# Fitting a minibinder to a Myxococcia PsbP domain protein

The surface this binder covers is a short helix, bearing a tryptophan among positively charged side chains, together with the neighbouring strands and loops. It belongs to a PsbP C-terminal domain-containing protein from Myxococcia. Every structure and binding effect here is computed, not measured.

Target: MVSYRPTLLFTLKRTLRRVSIACLMLSMMWGLLGCTRKGLDGNWVYHKGPLEYKIGQVNRDWRKVKFTQNDIAFYNSQYKAIVQINATCRKDYEDTTLKNLTDHLIYGFRDRKFIIQEKRKIDRRDALYTELKATLDGVSVQAALLVIKKNECIFDFAYITRPWNFKRGINTFHRVIYGFQVFRS

Starting binder, 71 residues: ENLEEALKDYREYFPPELVEQILRAFRGFYYRGDDSGLDALYERLAELDPDYAEAFEDLRELIERLRREKQ

The predicted pose of the binder on its target:
């Protein structure tokens, strides 16, 4: 089986077959009863076979949730905000630009209005940071994204909210991405 | 976070003809606990655009939290 890199639309649609994105943002409280028995440990390091990477910490207002095809996801019920992280490790991604990887990640976003798209340094690597407004399945959203290549892996970070809630969680997203560090791959 | 920062962040997501009435109603709710008229504003916004109503409800919940924290 070949590992594939899911789009944000695919990840959300696989998780919520019949529920709108707005409803997803409202109702994830009970799904947080799961422990961190695998994947993300108490030192904020994610374990996925030989791959180990750290993310920046979130506070107790952000509850860990399980989305299909993501390594890590958090939900904040106060802001109706989602943070999700995924790593995909394949050699054939080495030649793909960060711009093309970002464009693939937002497949299905319509009416895109880019606010920021610029290179950032994360874990001593170039990464592409993007903020945009868009429509996803008929719902207005605002998102911040970071795409970074390291050790033959692509790391996708996404923060998705309703536009009027975007400012509430963006600092948490910045903490998550600027705490990123790869230990093993 | 304070009331006026919240109101500033939300004002662009309401119809221009209603925004000052909405902010006035939320100031009354925050300072005096006066929630009379909030349900009517919600319903009026929902008739215009469900996004207005959702933004209104999200702001109402935020202000309820701010009120509880100052007690």
């Amino acid at each position: 089986m070949v590992s594939y890199r899911p789009t944000l639309l695919f990840t959300l649609k696989r998780t919520l077959r019949r529920v709108s994105i707005a409803c997803l943002m409202l109702s994830m409280m009970w799904g947080l009863l799961g422990c961190t028995r695998k994947g993300l440990d108490g030192n904020w390091v994610y374990h996925k076979g030989p791959l180990e990477y750290k993310i920046g910490q979130v506070n107790r207002d952000w509850r860990k949730v399980k989305f299909t095809q993501n390594d890590i996801a958090f939900y904040n019920s106060q802001y109706k905000a989602i943070v999700q992280i995924n790593a995909t490790c394949r050699k054939d991604y080495e030649d793909t630009t960060l711009k093309n990887l970002t464009d693939h990640l937002i497949y299905g976003f319509r009416d895109r209005k880019f606010i920021i798209q610029e290179k950032r340094k994360i874990d001593r690597r170039d990464a592409l940071y993007t903020e945009l407004k868009a429509t996803l399945d008929g719902v207005s959203v605002q998102a911040a994204l970071l795409v970074i290549k390291k050790n033959e892996c692509i790391f996708d970070f996404a923060y998705i909210t309703r536009p009027w809630n975007f400012k509430r969680g963006i600092n948490t997203f910045h903490r998550v991405i600027y705490g990123f560090q790869v230990f093993r791959s | 976070e304070n009331l006026e920062e919240a109101l500033k962040d939300y004002r662009e997501y309401f119809p221009p003809e209603l925004v000052e009435q909405i902010l006035r109603a939320f100031r009354g709710f925050y300072y005096r606990g006066d929630d009379s008229g909030l349900d009517a504003l919600y319903e009026r916004l929902a008739e215009l655009d469900p996004d207005y109503a959702e933004a209104f409800e999200d702001l109402r919940e935020l202000i309820e939290r701010l009120r509880r924290e100052k007690q």

Mutations are always in the binder, and the residues they touch are the target's. Each variant is made from, and compared with, the best design so far.

## Variant 1

On the binder's first helix, E5 grazes R168, while D9 lies against K167 and forms salt bridges with K167 and R168. Loop residue E12 brushes K133. How do E5->Y, D9->E and E12->Q affect recognition of the target?

Prediction: Recognition looks essentially the same, so the starting design stays.

E9 keeps K167 but loses R168, Y5 and Q12 find no steady partner, and the binder's R65 now sits near the like charge of R168. The lost contacts may contribute little.

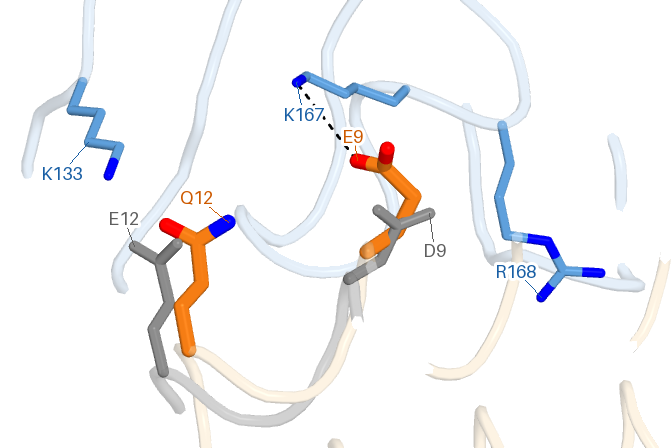
D9->E and E12->Q near K133, K167 and R168, with old side chains gray, new ones orange and target residues blue. Dashes in these pictures mark polar contacts in a single prediction; the text goes by what most predictions agree on, which may be fewer bonds.

## Variant 2

On the fourth helix, D51 pairs with R162, and both D51 and A55 rest against W164. In what direction, if any, would D51->E and A55->K move binding?

Prediction: Sharply downward.

No reliable complex emerges. Lysine may crowd W164 and bring positive charge to an already positive surface, though the longer acid at 51 could also fit poorly.

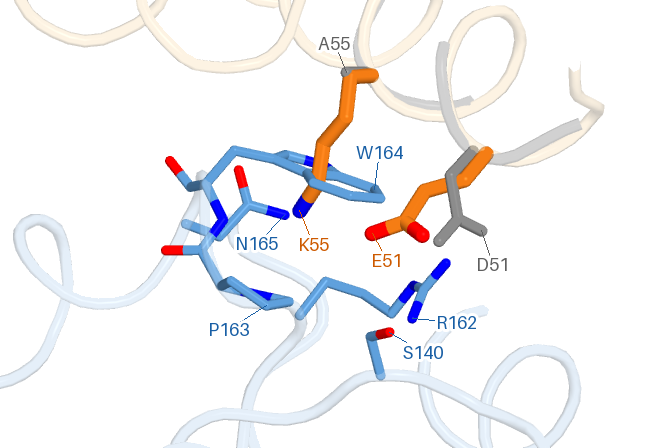
D51->E and A55->K overlaid on the earlier pose, near R162 and W164.

## Variant 3

Y10, Y13, A55 and D58 all touch W164. Y10 also hydrogen-bonds to N165, and Y13 meets P163. D58 hydrogen-bonds to W164 and N165 and pairs with K80. Do Y10->D, Y13->F, A55->M and D58->V compromise recognition?

Prediction: Yes, severely.

The model cannot place the binder with confidence. Losing a ring and the polar bonds of D58 plausibly dismantles the pocket around W164, but no single mutation can be blamed.

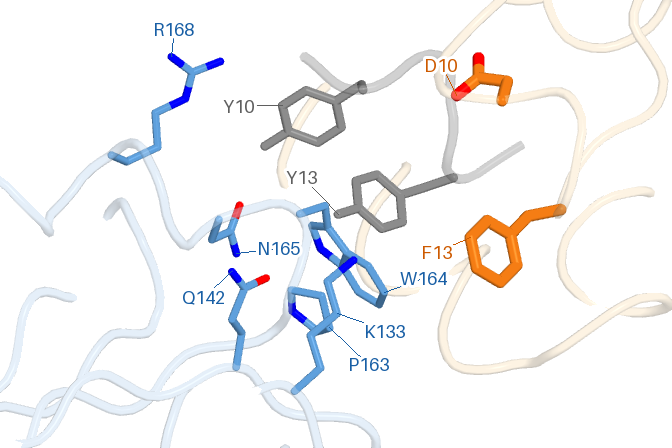
Y13->F and Y10->D overlaid on the earlier pose, near P163, W164 and N165.

## Variant 4

D9 pairs with K167 and R168, and loop residue Y13 covers P163 and W164. Would D9->Y and Y13->E hurt how this binder sticks?

Prediction: Yes, they should hurt badly.

The binding mode becomes uncertain. Proline and tryptophan offer flat, nonpolar faces, which a charged glutamate probably covers far less well than a tyrosine ring.

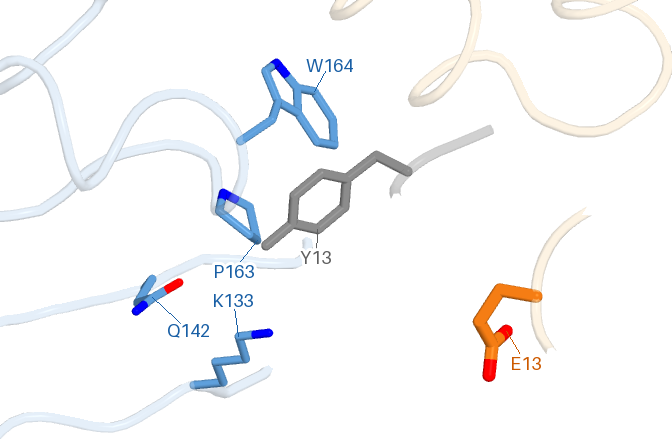
Y13->E overlaid on the earlier pose, near P163 and W164.

## Variant 5

Y10 touches W164 and bonds to N165, E12 skims K133, and D51 meets R162 and W164. What do Y10->D, E12->A and D51->E do to recognition?

Prediction: Recognition suffers greatly.

No dependable pose results. Y10->D and D51->E have each appeared in an earlier heavy loss, so either could be responsible. E12, with its faint contact, is a less likely cause.

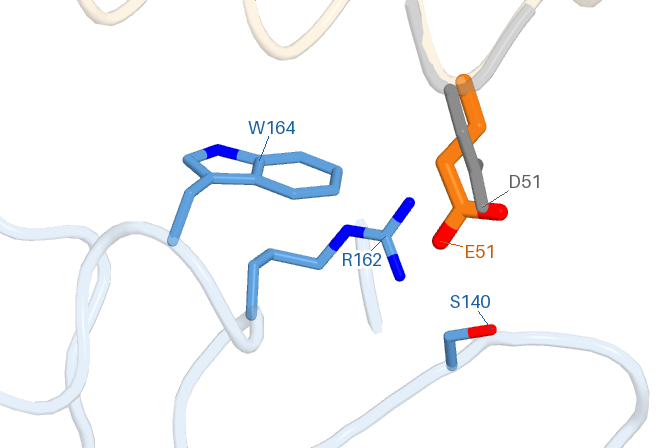
D51->E overlaid on the earlier pose, near R162 and W164.

## Variant 6

At the binder's tip, E1 forms a salt bridge with R168, while A55 sits against W164. Which way, if at all, would E1->F and A55->K shift binding?

Prediction: Steeply downward.

The complex is too uncertain to read contacts from. A55->K is shared with variant 2, suggesting that a long, charged side chain fits badly beside W164, although the loss of E1 may contribute.

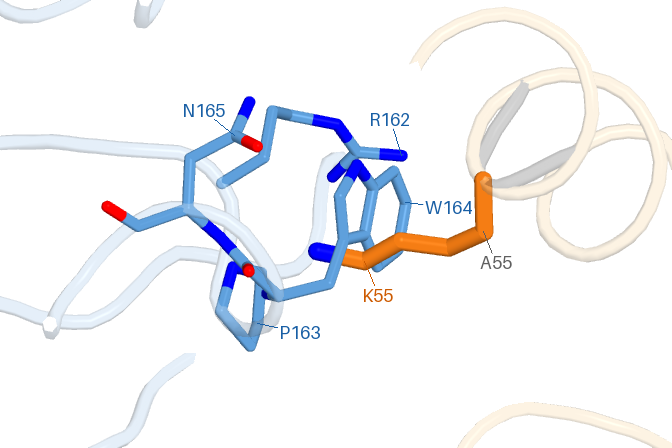
A55->K overlaid on the earlier pose, near R162, W164 and N165.

## Variant 7

On the first helix, D9 pairs with K167 and R168, and Y10 leans on W164 while bonding to N165. Is recognition compromised by D9->Y and Y10->F?

Prediction: Yes, recognition weakens.

Y9 gives up the salt bridges, but lies against W164 and K167 and hydrogen-bonds to the backbone of P163. F10 still touches W164 but lacks the hydroxyl to bond with N165, which may explain the loss. Because D9->Y permits a pose here, Y13->E looks the likelier problem in variant 4.

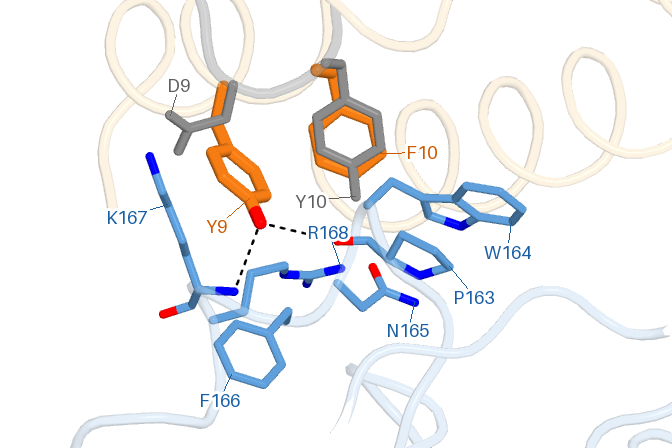
D9->Y and Y10->F near P163, W164, N165 and K167.

## Variant 8

Y10 and A55 reach W164 from different helices, and Y10 also bonds to N165. Would Y10->V and A55->L hurt the binder's grip?

Prediction: Yes, a large loss is expected.

No trustworthy arrangement is found. Both new residues are hydrophobic, so shape probably matters: valine is too short to replace the ring, and leucine may overfill the space alanine occupies.

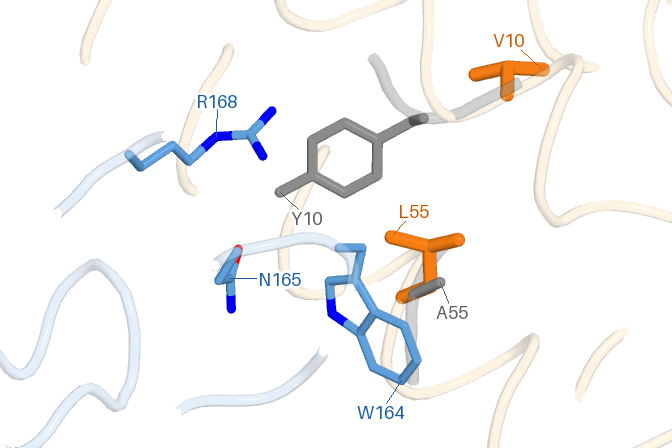
Y10->V and A55->L near W164, N165 and R168.

## Variant 9

E5 lightly touches R168, Y13 covers P163 and W164, and D51 meets R162 and W164. How does recognition respond to E5->L, Y13->R and D51->S?

Prediction: Recognition suffers heavily.

The binder has no convincing placement. Adding an arginine and removing acids plausibly makes it a poorer match for this positive surface, and the ring over P163 is gone too.

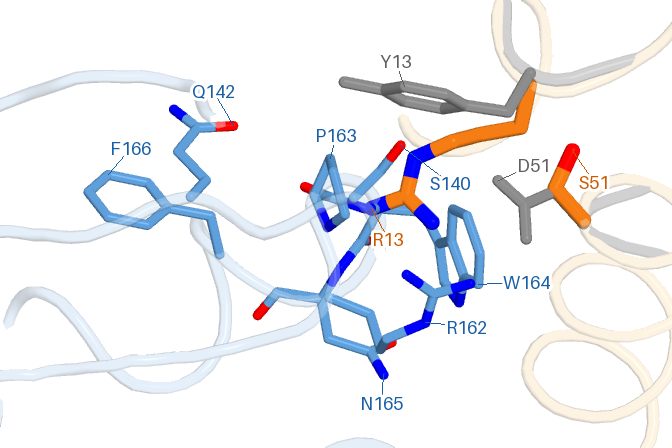
Y13->R and D51->S overlaid on the earlier pose, near R162, P163 and W164.

## Variant 10

F29, on the second helix, and E61, on the fourth, make no steady contact with the target. In what direction, if any, would F29->L and E61->D move binding?

Prediction: Upward, and this becomes the best design so far.

Neither new residue holds a contact either, so the interface does not explain the gain. An effect on the binder's own fold is possible.

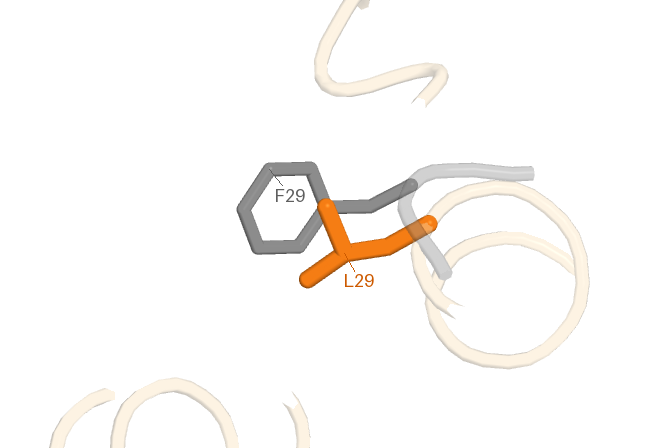
F29->L, with no target residue close enough to draw.

## Variant 11

A6, on the first helix, brushes R168. On the fourth, E54 pairs with K80 and R162, E54 and A55 touch W164, and R65 rests on Q78. Do A6->S, E54->Q, A55->S and R65->Q compromise recognition?

Prediction: Yes, profoundly.

No clear pose remains. Glutamine resembles glutamate in shape but cannot form its salt bridges, and serine puts a polar group against W164. Either could matter.

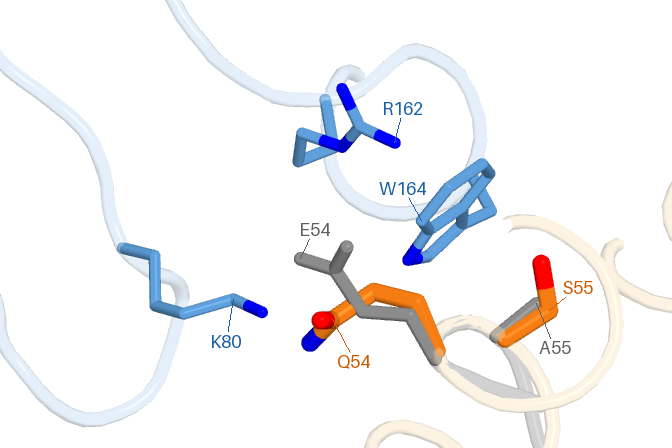
E54->Q and A55->S overlaid on the earlier pose, near K80, R162 and W164.

## Variant 12

On the first helix, K8 has no steady partner and D9 pairs with K167 and R168. On the fourth, L62 lies against R168. Would K8->E, D9->M and L62->F hurt how the binder sticks?

Prediction: No, they should help, and all are carried forward.

M9 lies along K167 and R168, and F62 rests on R168. Elsewhere, D58 now nestles against N165 and R65 hydrogen-bonds to Q78. Lysine and arginine have long hydrocarbon stems, which may suit these nonpolar partners. E8 makes no steady contact but could improve the overall charge match. The credit cannot be divided.

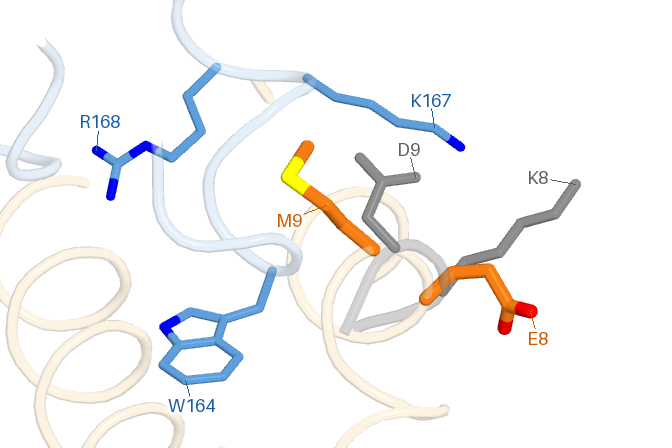
D9->M and K8->E near W164, K167 and R168.

## Variant 13

R65 hydrogen-bonds to Q78, while L18, Y42 and K70, on the second, third and fourth helices, have no lasting target contact. What effect do L18->F, Y42->R, R65->K and K70->A have on recognition?

Prediction: Recognition improves, making this the best design so far.

K65 rests against Q78 without the hydrogen bond, and the others still hold no contact. Nothing in these contacts accounts for the improvement.

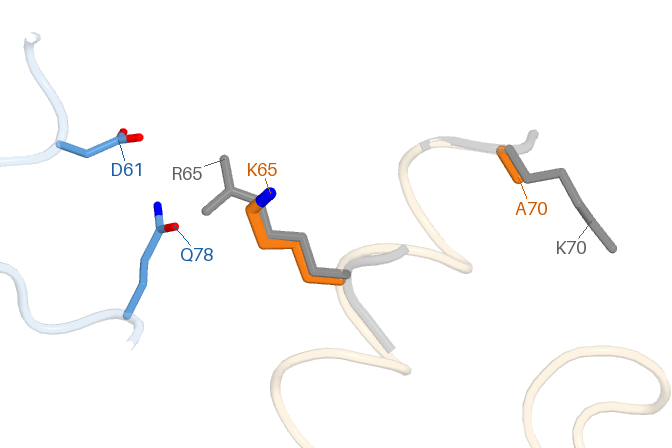
R65->K and K70->A, with the target's D61 and Q78.

## Variant 14

E54 and D58 both pair with K80 and touch W164. E54 also pairs with R162, and D58 hydrogen-bonds to W164 and N165. Which way, if any, would E54->R and D58->E move binding?

Prediction: Far downward.

The model settles on no reliable pose. Arginine would face like charges at K80 and R162, and the extra length of glutamate may misalign the hydrogen bonds at 58.

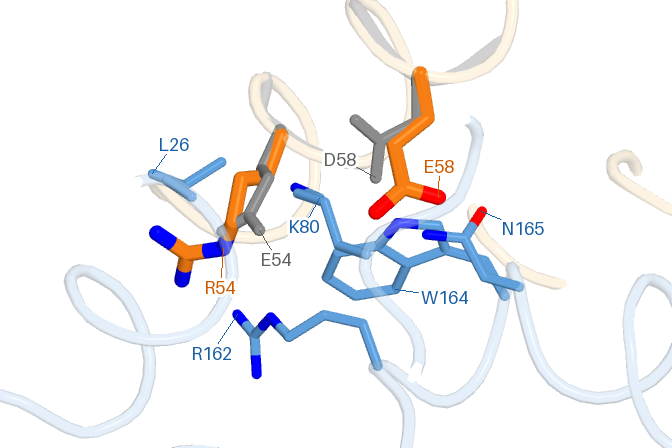
D58->E and E54->R overlaid on the earlier pose, near K80, R162, W164 and N165.

## Variant 15

E12 grazes K133, Y13 covers P163 and W164, D51 meets R162 and W164, and F62 rests on R168. Do E12->Y, Y13->F, D51->Y and F62->Y compromise recognition?

Prediction: Yes, drastically.

The pose is unresolved. Trading D51 for a bulky, neutral ring removes the charge facing R162 and may crowd W164, though the other mutations cannot be cleared.

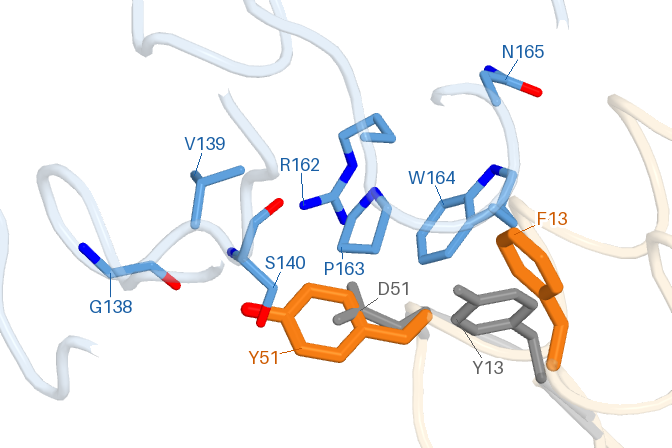
Y13->F and D51->Y overlaid on the earlier pose, near R162, P163 and W164.

## What this target wants

The best design overall is variant 13, which also carries the mutations of variants 10 and 12. It has a confidently modelled interface and is predicted to bind far better than the start.

Final binder: ENLEEALEMYREYFPPEFVEQILRAFRGLYYRGDDSGLDALRERLAELDPDYAEAFEDLRDFIEKLRREAQ

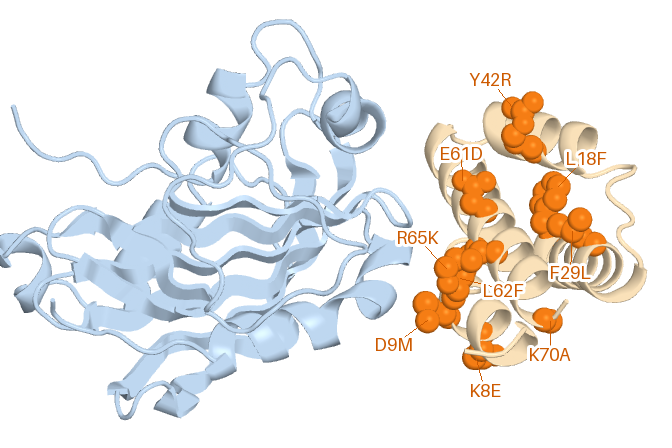
The final complex, with the target pale blue, the binder pale orange and side chains that differ from the start as orange spheres.

The predictions favor a close-fitting pocket around the target's W164. The binder supplies tyrosine at 10, which also bonds to N165, tyrosine at 13, which also covers P163, and a small alanine at 55. Acids complete the pocket: D51 faces R162, E54 faces K80 and R162, and D58 pairs with K80 while hydrogen-bonding to W164 and N165.

The rim appears more tolerant. The favored design sets M9 against K167 and R168, F62 against R168, and K65 against Q78. Some predicted gains also come from residues with no steady target contact.

The predictions argue against removing the rings at 10 and 13, enlarging 55, and neutralising, reversing or lengthening the pocket's acids. Every variant that alters these six positions fares worse, but each carries several mutations, so the evidence is firmer for the pocket as a whole than for any one residue.